Biochemist: The binder covers a largely loop-built surface of a DUF2442 domain-containing protein from Cyanophyceae, where hydrophobic side chains mingle with acidic ones.

The target is: MLQDIVAVEPKDDYTLHLVFEDGVSGDLQISKLIDFTGIFAPLRQPDFFGQVKVHPELGTVYWPNNADLDPDVLYAYLNTDEPKLETAETMS

The starting binder, with 86 residues, is: MSEKELLFKKAVERIRELQRKYFPDGDPGYKNNSIVLAKIILENPEKSVDEIFKIMKKAMGLEDEEEVYDDIYKKIIEEVKKDLSQ

Co-folded model of the target and the binder:
């Protein structure tokens, strides 16, 4: 099941608020999902982390160095409800 | 959309499809950086699969990683190169 990301807001503690095209939304702490090494190493800098954007044609989040994450992976983490994410729009 | 932009989008979408096919368990370590890999493939059309793979590993910070998934990524590169040459 593929859902495009339509909005992203960077937050403190290397967290992204994500909104998907089906209306699912929530916060994911990216530093818990991936290691900030290699191409992701600049993400250790909060200013660089905060430069994340949505690519409107690809439906993914990416950073100025073109590092990106698969929206399918991010969507899966939000929908596994791991752990107790308190969003009114959590899918059943 | 220009021809270059369409080819880039096709490459990214194909890479994501193959990553999901070969890594179905949702492992984020192997389902990322499709934009970077697409750019490497498209910017190096004359290079072999092995040469592109080495460039990819350097760009993704995987130079010292074990080879458990190396053959899968070489297959992904090969399949994308084939699809884009049509």
């Amino acid at each position: 099941m593929l859902q495009d990301i339509v909005a992203v807001e960077p937050k403190d503690d290397y967290t992204l608020h994500l909104v998907f095209e089906d209306g699912v939304s929530g916060d994911l702490q990216i530093s818990k999902l991936i290691d900030f090494t290699g191409i992701f190493a600049p993400l250790r800098q909060p200013d660089f982390f905060g430069q994340v954007k949505v690519h409107p044609e690809l439906g993914t989040v990416y950073w100025p160095n073109n590092a990106d994450l698969d929206p399918d992976v991010l969507y899966a983490y939000l929908n596994t409800d791991e752990p107790k994410l308190e969003t009114a729009e959590t899918m059943s | 959309m220009s021809e270059k932009e369409l080819l880039f989008k096709k490459a990214v979408e194909r890479i994501r499809e193959l990553q999901r096919k070969y890594f179905p368990d949702g492992d984020p370590g192997y389902k990322n950086n499709s934009i970077v890999l697409a750019k490497i493939i498209l910017e190096n059309p004359e290079k072999s699969v092995d040469e592109i793979f080495k460039i990819m590993k350097k760009a993704m910070g995987l130079e010292d990683e074990e080879e458990v998934y190396d053959d899968i990524y070489k297959k992904i590169i090969e399949e994308v190169k084939k699809d884009l040459s049509q």

Structural biologist: All structures and binding effects here are computed, not measured. Mutations are in the binder, and the residues they touch are the target's. Each variant is compared with the working design, the best so far.

Biochemist: R16 hydrogen-bonds to the backbone of L58 and lies against P71, while A59 grazes I39. Is R16I with A59K likely to strengthen binding?

Structural biologist: No, it probably weakens it greatly. No reliable pose emerges. Isoleucine cannot make arginine's side-chain hydrogen bond, though either mutation could be responsible.

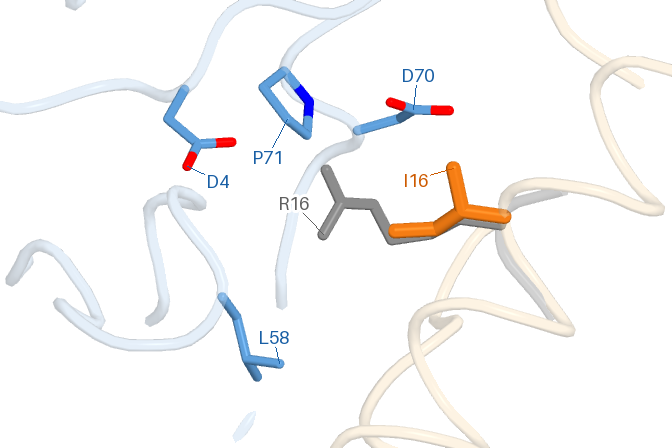
R16I overlaid on the earlier pose near target L58 and P71, with the old side chain gray, the new orange and the target blue. Dashes in these pictures mark polar contacts in a single prediction; a bond that most other predictions lack is treated as absent in the text.

Biochemist: I35 nestles against L58, Y62, N66 and D68. Would R16K with I35T make a stronger or weaker binder?

Structural biologist: Much weaker, by prediction, and its placement is uncertain. Lysine keeps the charge but has less reach, and threonine offers less hydrophobic surface.

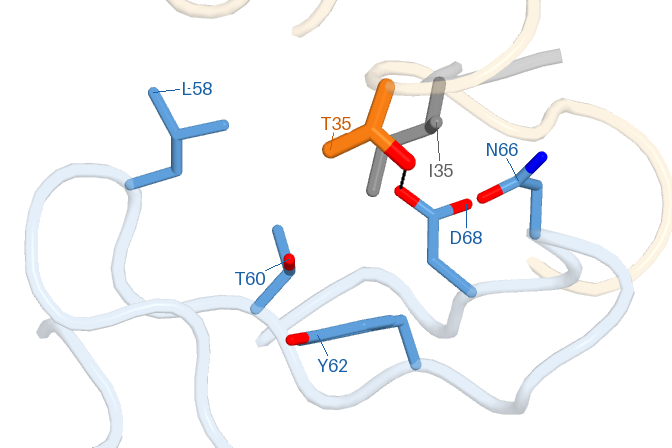
I35T beside target L58, Y62, N66 and D68.

Biochemist: S34 hydrogen-bonds to D68 through both backbone and side chain. Does R16P with S34P improve the fit?

Structural biologist: No, predicted binding worsens sharply, with no dependable pose. Proline lacks the amide hydrogen that D68 would accept, and may also distort the first helix at position 16.

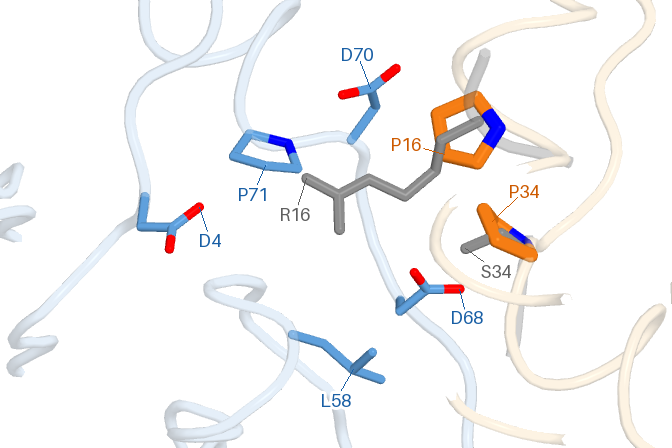
R16P and S34P overlaid on the earlier pose near target L58 and D68.

Biochemist: R20 forms salt bridges with D70 and D72 and touches L2. Does R20Q with I35V sacrifice binding strength?

Structural biologist: Yes, heavily, in the prediction, and the pose is unresolved. Losing a charge beside the acids or trimming the isoleucine could each explain it.

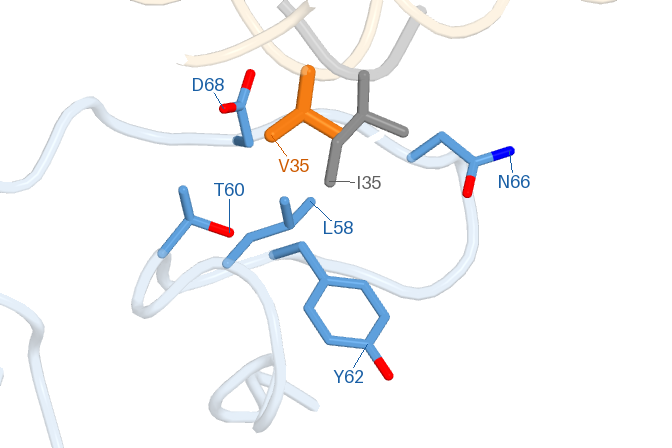
I35V near target L58, Y62 and D68.

Biochemist: N32 rests on F40 and L69. Is N32D with A59K likely to strengthen binding?

Structural biologist: No, it probably weakens it. D32 hydrogen-bonds to the backbone of D70 but leaves F40 and sits near D70's negative charge, which may repel it. Binder N33 loses its backbone-to-backbone bond with D68, while K59 only brushes I39.

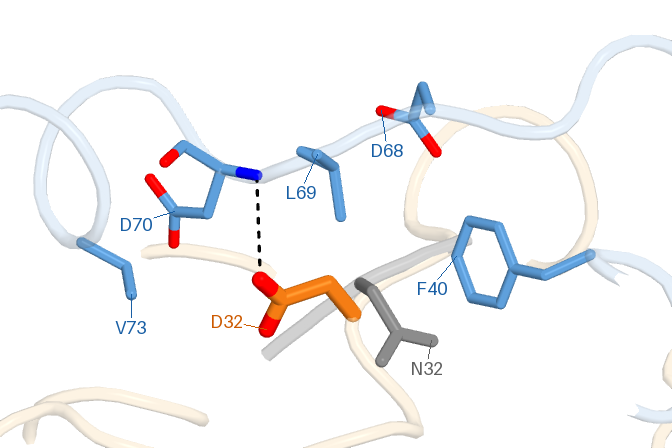
N32D among target F40, L69 and D70.

Biochemist: F8 leans on L58, and K39 skims N66. Would you call F8L with K39R stronger or weaker?

Structural biologist: Neither; predicted binding is comparable. L8 loses steady contact and R39 remains peripheral, so the aromatic ring seems dispensable.

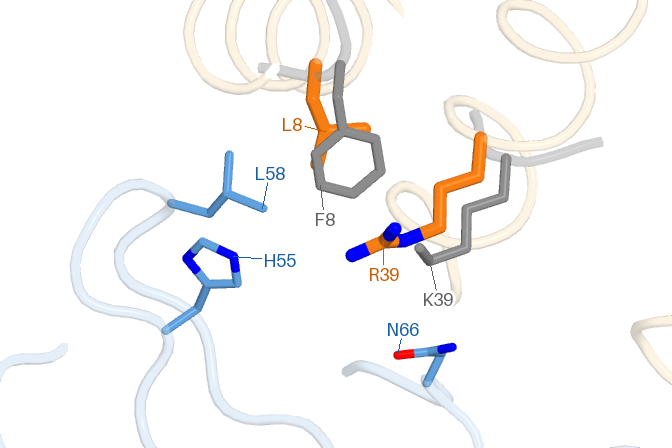
F8L and K39R with target H55, L58 and N66.

Biochemist: G29 has no steady contact. Does G29Q, together with R20K at the salt bridges, improve complementarity?

Structural biologist: Yes, modelled binding improves, and this becomes the working design. K20 barely reaches D72, but Q29 settles against I34 and D35 and hydrogen-bonds to the backbone of D35. Binder N32 also bonds to the backbone of D70. Glutamine's added reach plausibly helps, though the mutations aren't separated.

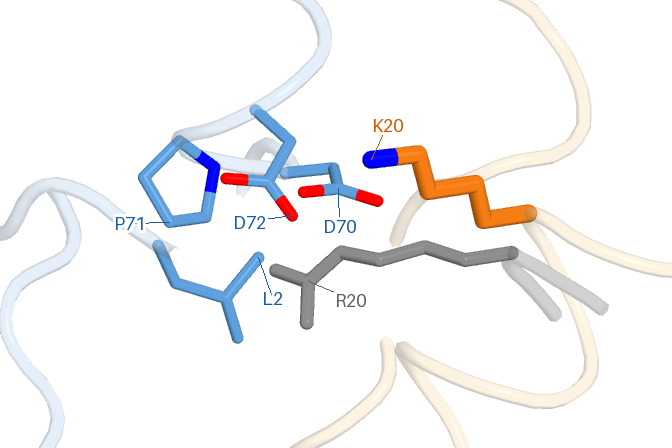
R20K near target L2, D70 and D72.

Biochemist: L42, in the second helix, makes no lasting target contact. Does L42I sacrifice strength?

Structural biologist: No, predicted strength is preserved. Isoleucine is similarly hydrophobic and also stays off the interface. We keep leucine.

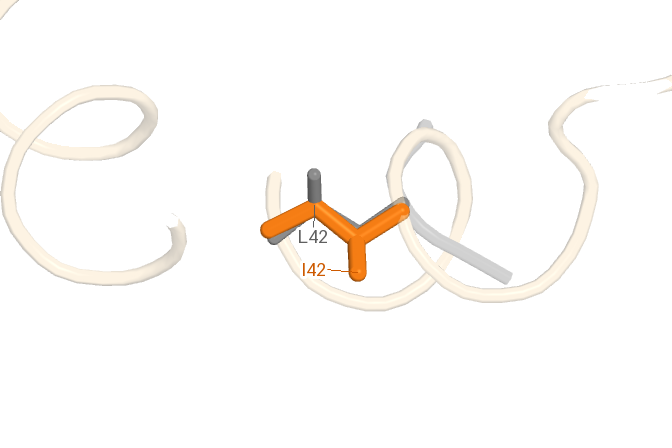
L42I, with no target residue close enough to draw.

Biochemist: Q19 has no steady partner, and M60 shares a backbone hydrogen bond with I39. Is Q19A with M60L likely to strengthen binding?

Structural biologist: Yes, likely, and both are carried forward. L60 keeps that bond and adds packing against I39, while A19 stays out of contact. The hydrophobic pairing may explain the gain, but A19 could contribute indirectly.

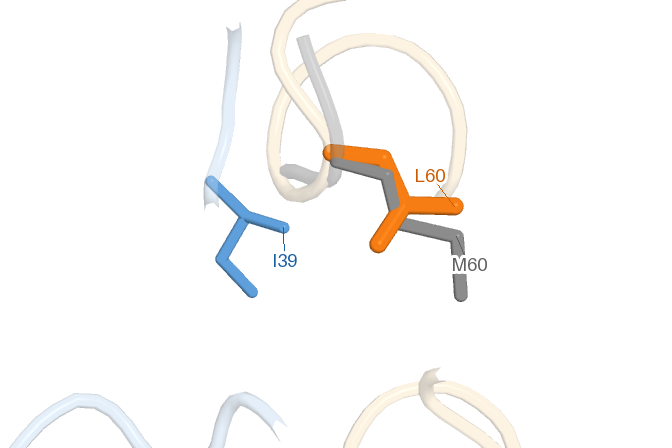
M60L beside target I39.

Biochemist: N32 touches F40, L69 and D70, and I35 now also bonds to D68 through its backbone. Is N32W with I35L stronger or weaker?

Structural biologist: Far weaker, as modelled. W32 touches only D70, and L35 loses L58, N66 and the hydrogen bond. Tryptophan may be too bulky, and leucine may branch in the wrong place.

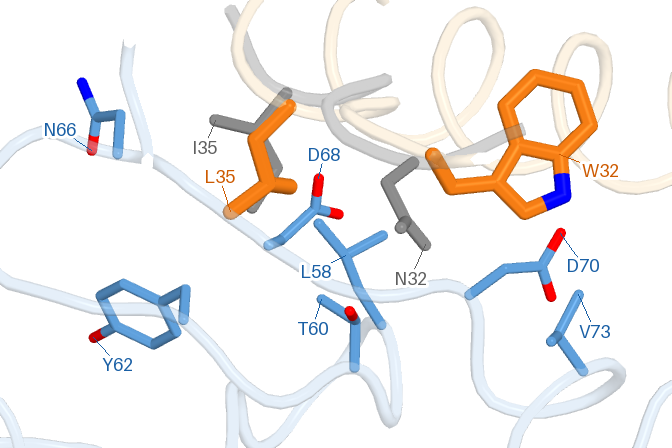
I35L and N32W near target L58, Y62, D68 and D70.

Biochemist: K31 lies against V73. Does K31E, with A59S at the edge of I39, improve the fit?

Structural biologist: No, computed binding is about unchanged. E31 keeps V73 but approaches the like-charged D70, and S59 barely meets I39. Binder N32 loses its bond to D70 and binder N33 leaves F40; the contacts don't explain the tolerance.

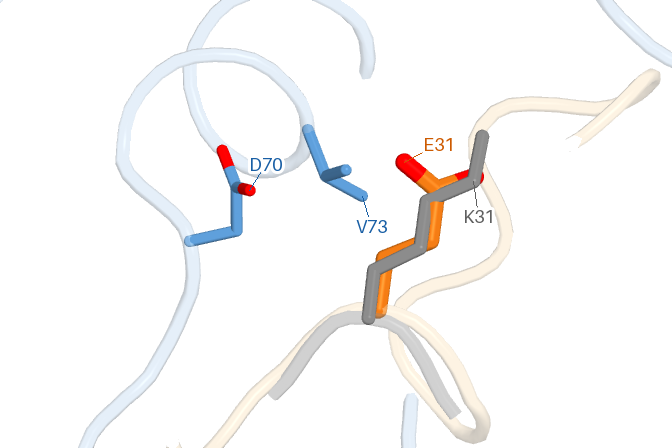
K31E near target D70 and V73.

Biochemist: M1 touches E57, and K39 is at the fringe of N66. Does M1F with K39F sacrifice strength?

Structural biologist: Yes, a large loss is predicted, without a trustworthy pose. Aromatic rings may suit these polar neighbours poorly, but that is a guess.

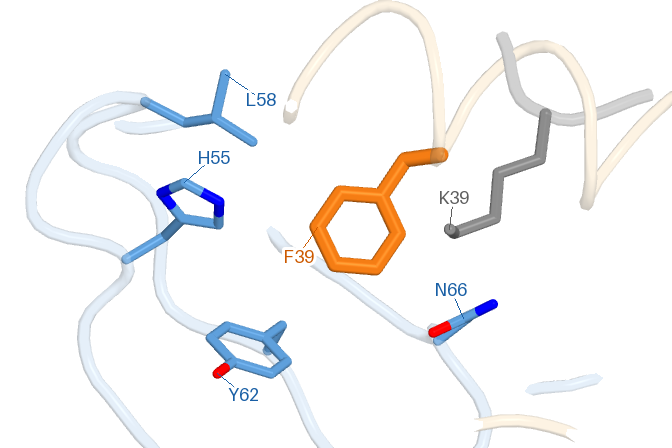
K39F near target L58, Y62 and N66.

Biochemist: N32 sits on F40 and L69 and bonds to the backbone of D70. Is N32A alone likely to strengthen binding?

Structural biologist: Yes, likely, and it joins the working design. Alanine gives up the hydrogen bond but keeps both hydrophobic partners. Binder K20 gains a salt bridge with D70, and binder Q29 reaches F40. A small nonpolar group seems to let its neighbours settle in.

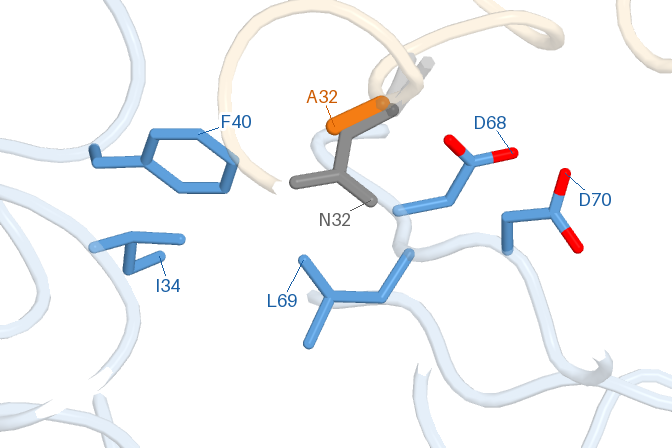
N32A among target F40, L69 and D70.

Biochemist: E13, in the first helix, has no steady contact. Would E13K make a stronger or weaker binder?

Structural biologist: Weaker, by prediction. K13 touches L2, and binder R16 gains salt bridges with D4 and D72, but binder K20 loses its bridges with D70 and D72. The added charge apparently rearranges the pairings unfavourably.

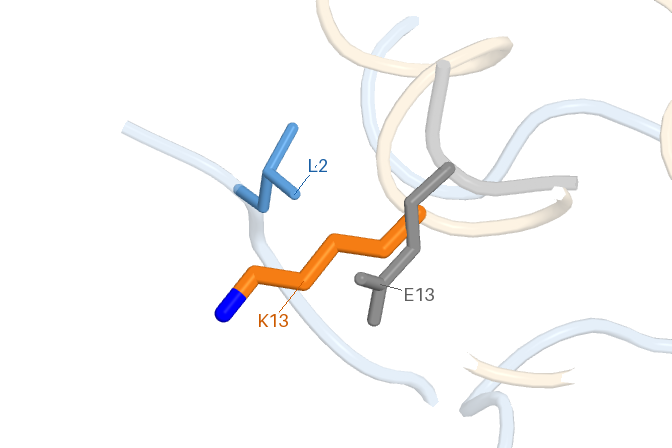
E13K beside target L2.

Biochemist: I35 now contacts L58, N66 and D68, and K39 grazes N66. Does I35T with K39S improve complementarity?

Structural biologist: No, predicted binding worsens greatly. T35 trades its contacts for a hydrogen bond to the backbone of N66, and S39 is out of reach. Binder Q29 loses its packing on I34 and D35, and binder K20 its bridge with D70. A polar bond seems a poor substitute for isoleucine's fit.

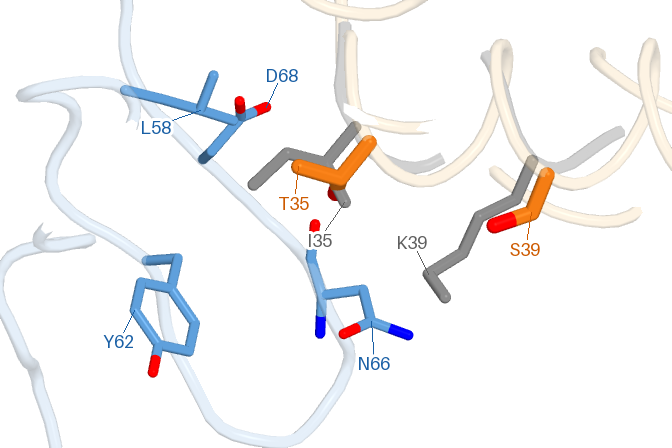
I35T and K39S near target L58, N66 and D68.

Biochemist: A32 packs against F40 and L69, and A59 brushes I39. Does A32E with A59G sacrifice strength?

Structural biologist: Yes, the predicted loss is large, and no convincing pose is found. Glutamate would bring bulk and charge to a hydrophobic spot flanked by acids, and glycine may loosen the third helix.

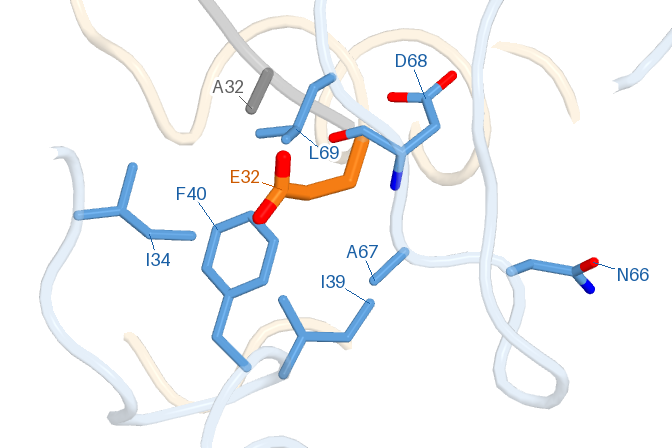
A32E overlaid on the earlier pose near target F40, D68 and L69.

Biochemist: K31 still rests on V73. Is K31A likely to strengthen binding?

Structural biologist: No, it is probably neutral, so lysine stays. A31 just grazes D70. Binder A32 loses F40 and L69, but binder P28 takes over V73 and binder S34 gains a bond to D68, perhaps compensating.

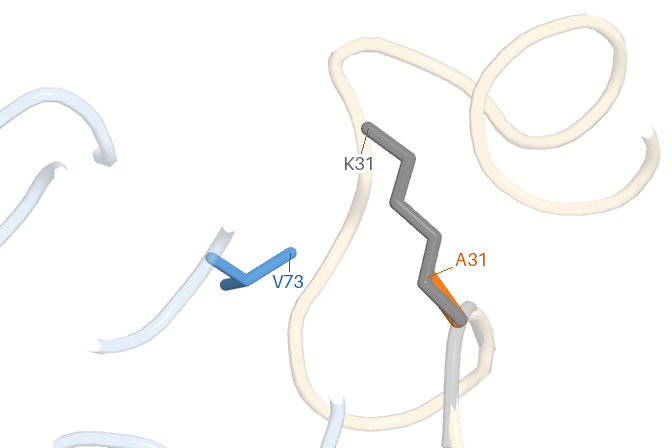
K31A beside target V73.

Biochemist: K9 and I35 both touch L58. Would K9R with I35Y be stronger or weaker?

Structural biologist: Much weaker, as computed. R9 barely meets D4, Y35 retains only L58, and binder K20 loses both salt bridges. The large ring may push the binder out of position, although R9 could share the blame.

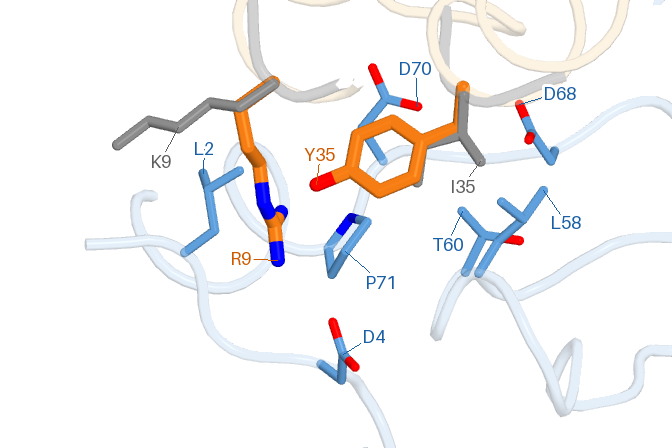
I35Y and K9R near target D4, L58 and D68, with the old binder overlaid on the new pose.

Biochemist: Which design comes out best overall?

Structural biologist: The one carrying Q19A, R20K, G29Q, N32A and M60L. It is predicted to bind far better than the start, with a confidently modelled interface.

Its sequence is: MSEKELLFKKAVERIRELAKKYFPDGDPQYKANSIVLAKIILENPEKSVDEIFKIMKKALGLEDEEEVYDDIYKKIIEEVKKDLSQ

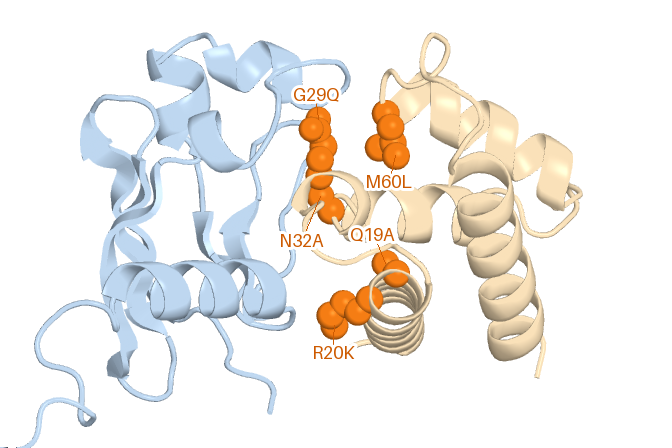
The final complex, with the target pale blue, the binder pale orange and the changed side chains as orange spheres.

Biochemist: So what does this target want from a binder?

Structural biologist: The predictions favor a close fit from binder positions 32 to 35: alanine at 32 against target F40 and L69, hydrogen bonds from 33, 34 and 35 to target D68, and isoleucine at 35 against target L58. The first helix supplies R16 for the backbone of target L58 and a positive side chain at 20 for target D70 and D72. Every variant changing 16 or 35 fares far worse, though always with a second mutation.

Glutamine at 29, reaching target D35, and leucine at 60, against target I39, appear to extend the interface, while binder positions 8, 31 and 42 tolerate the changes tried. The predictions argue against lysine at 13 and, less directly, against acidic or bulky residues at 32 and proline at 16 or 34.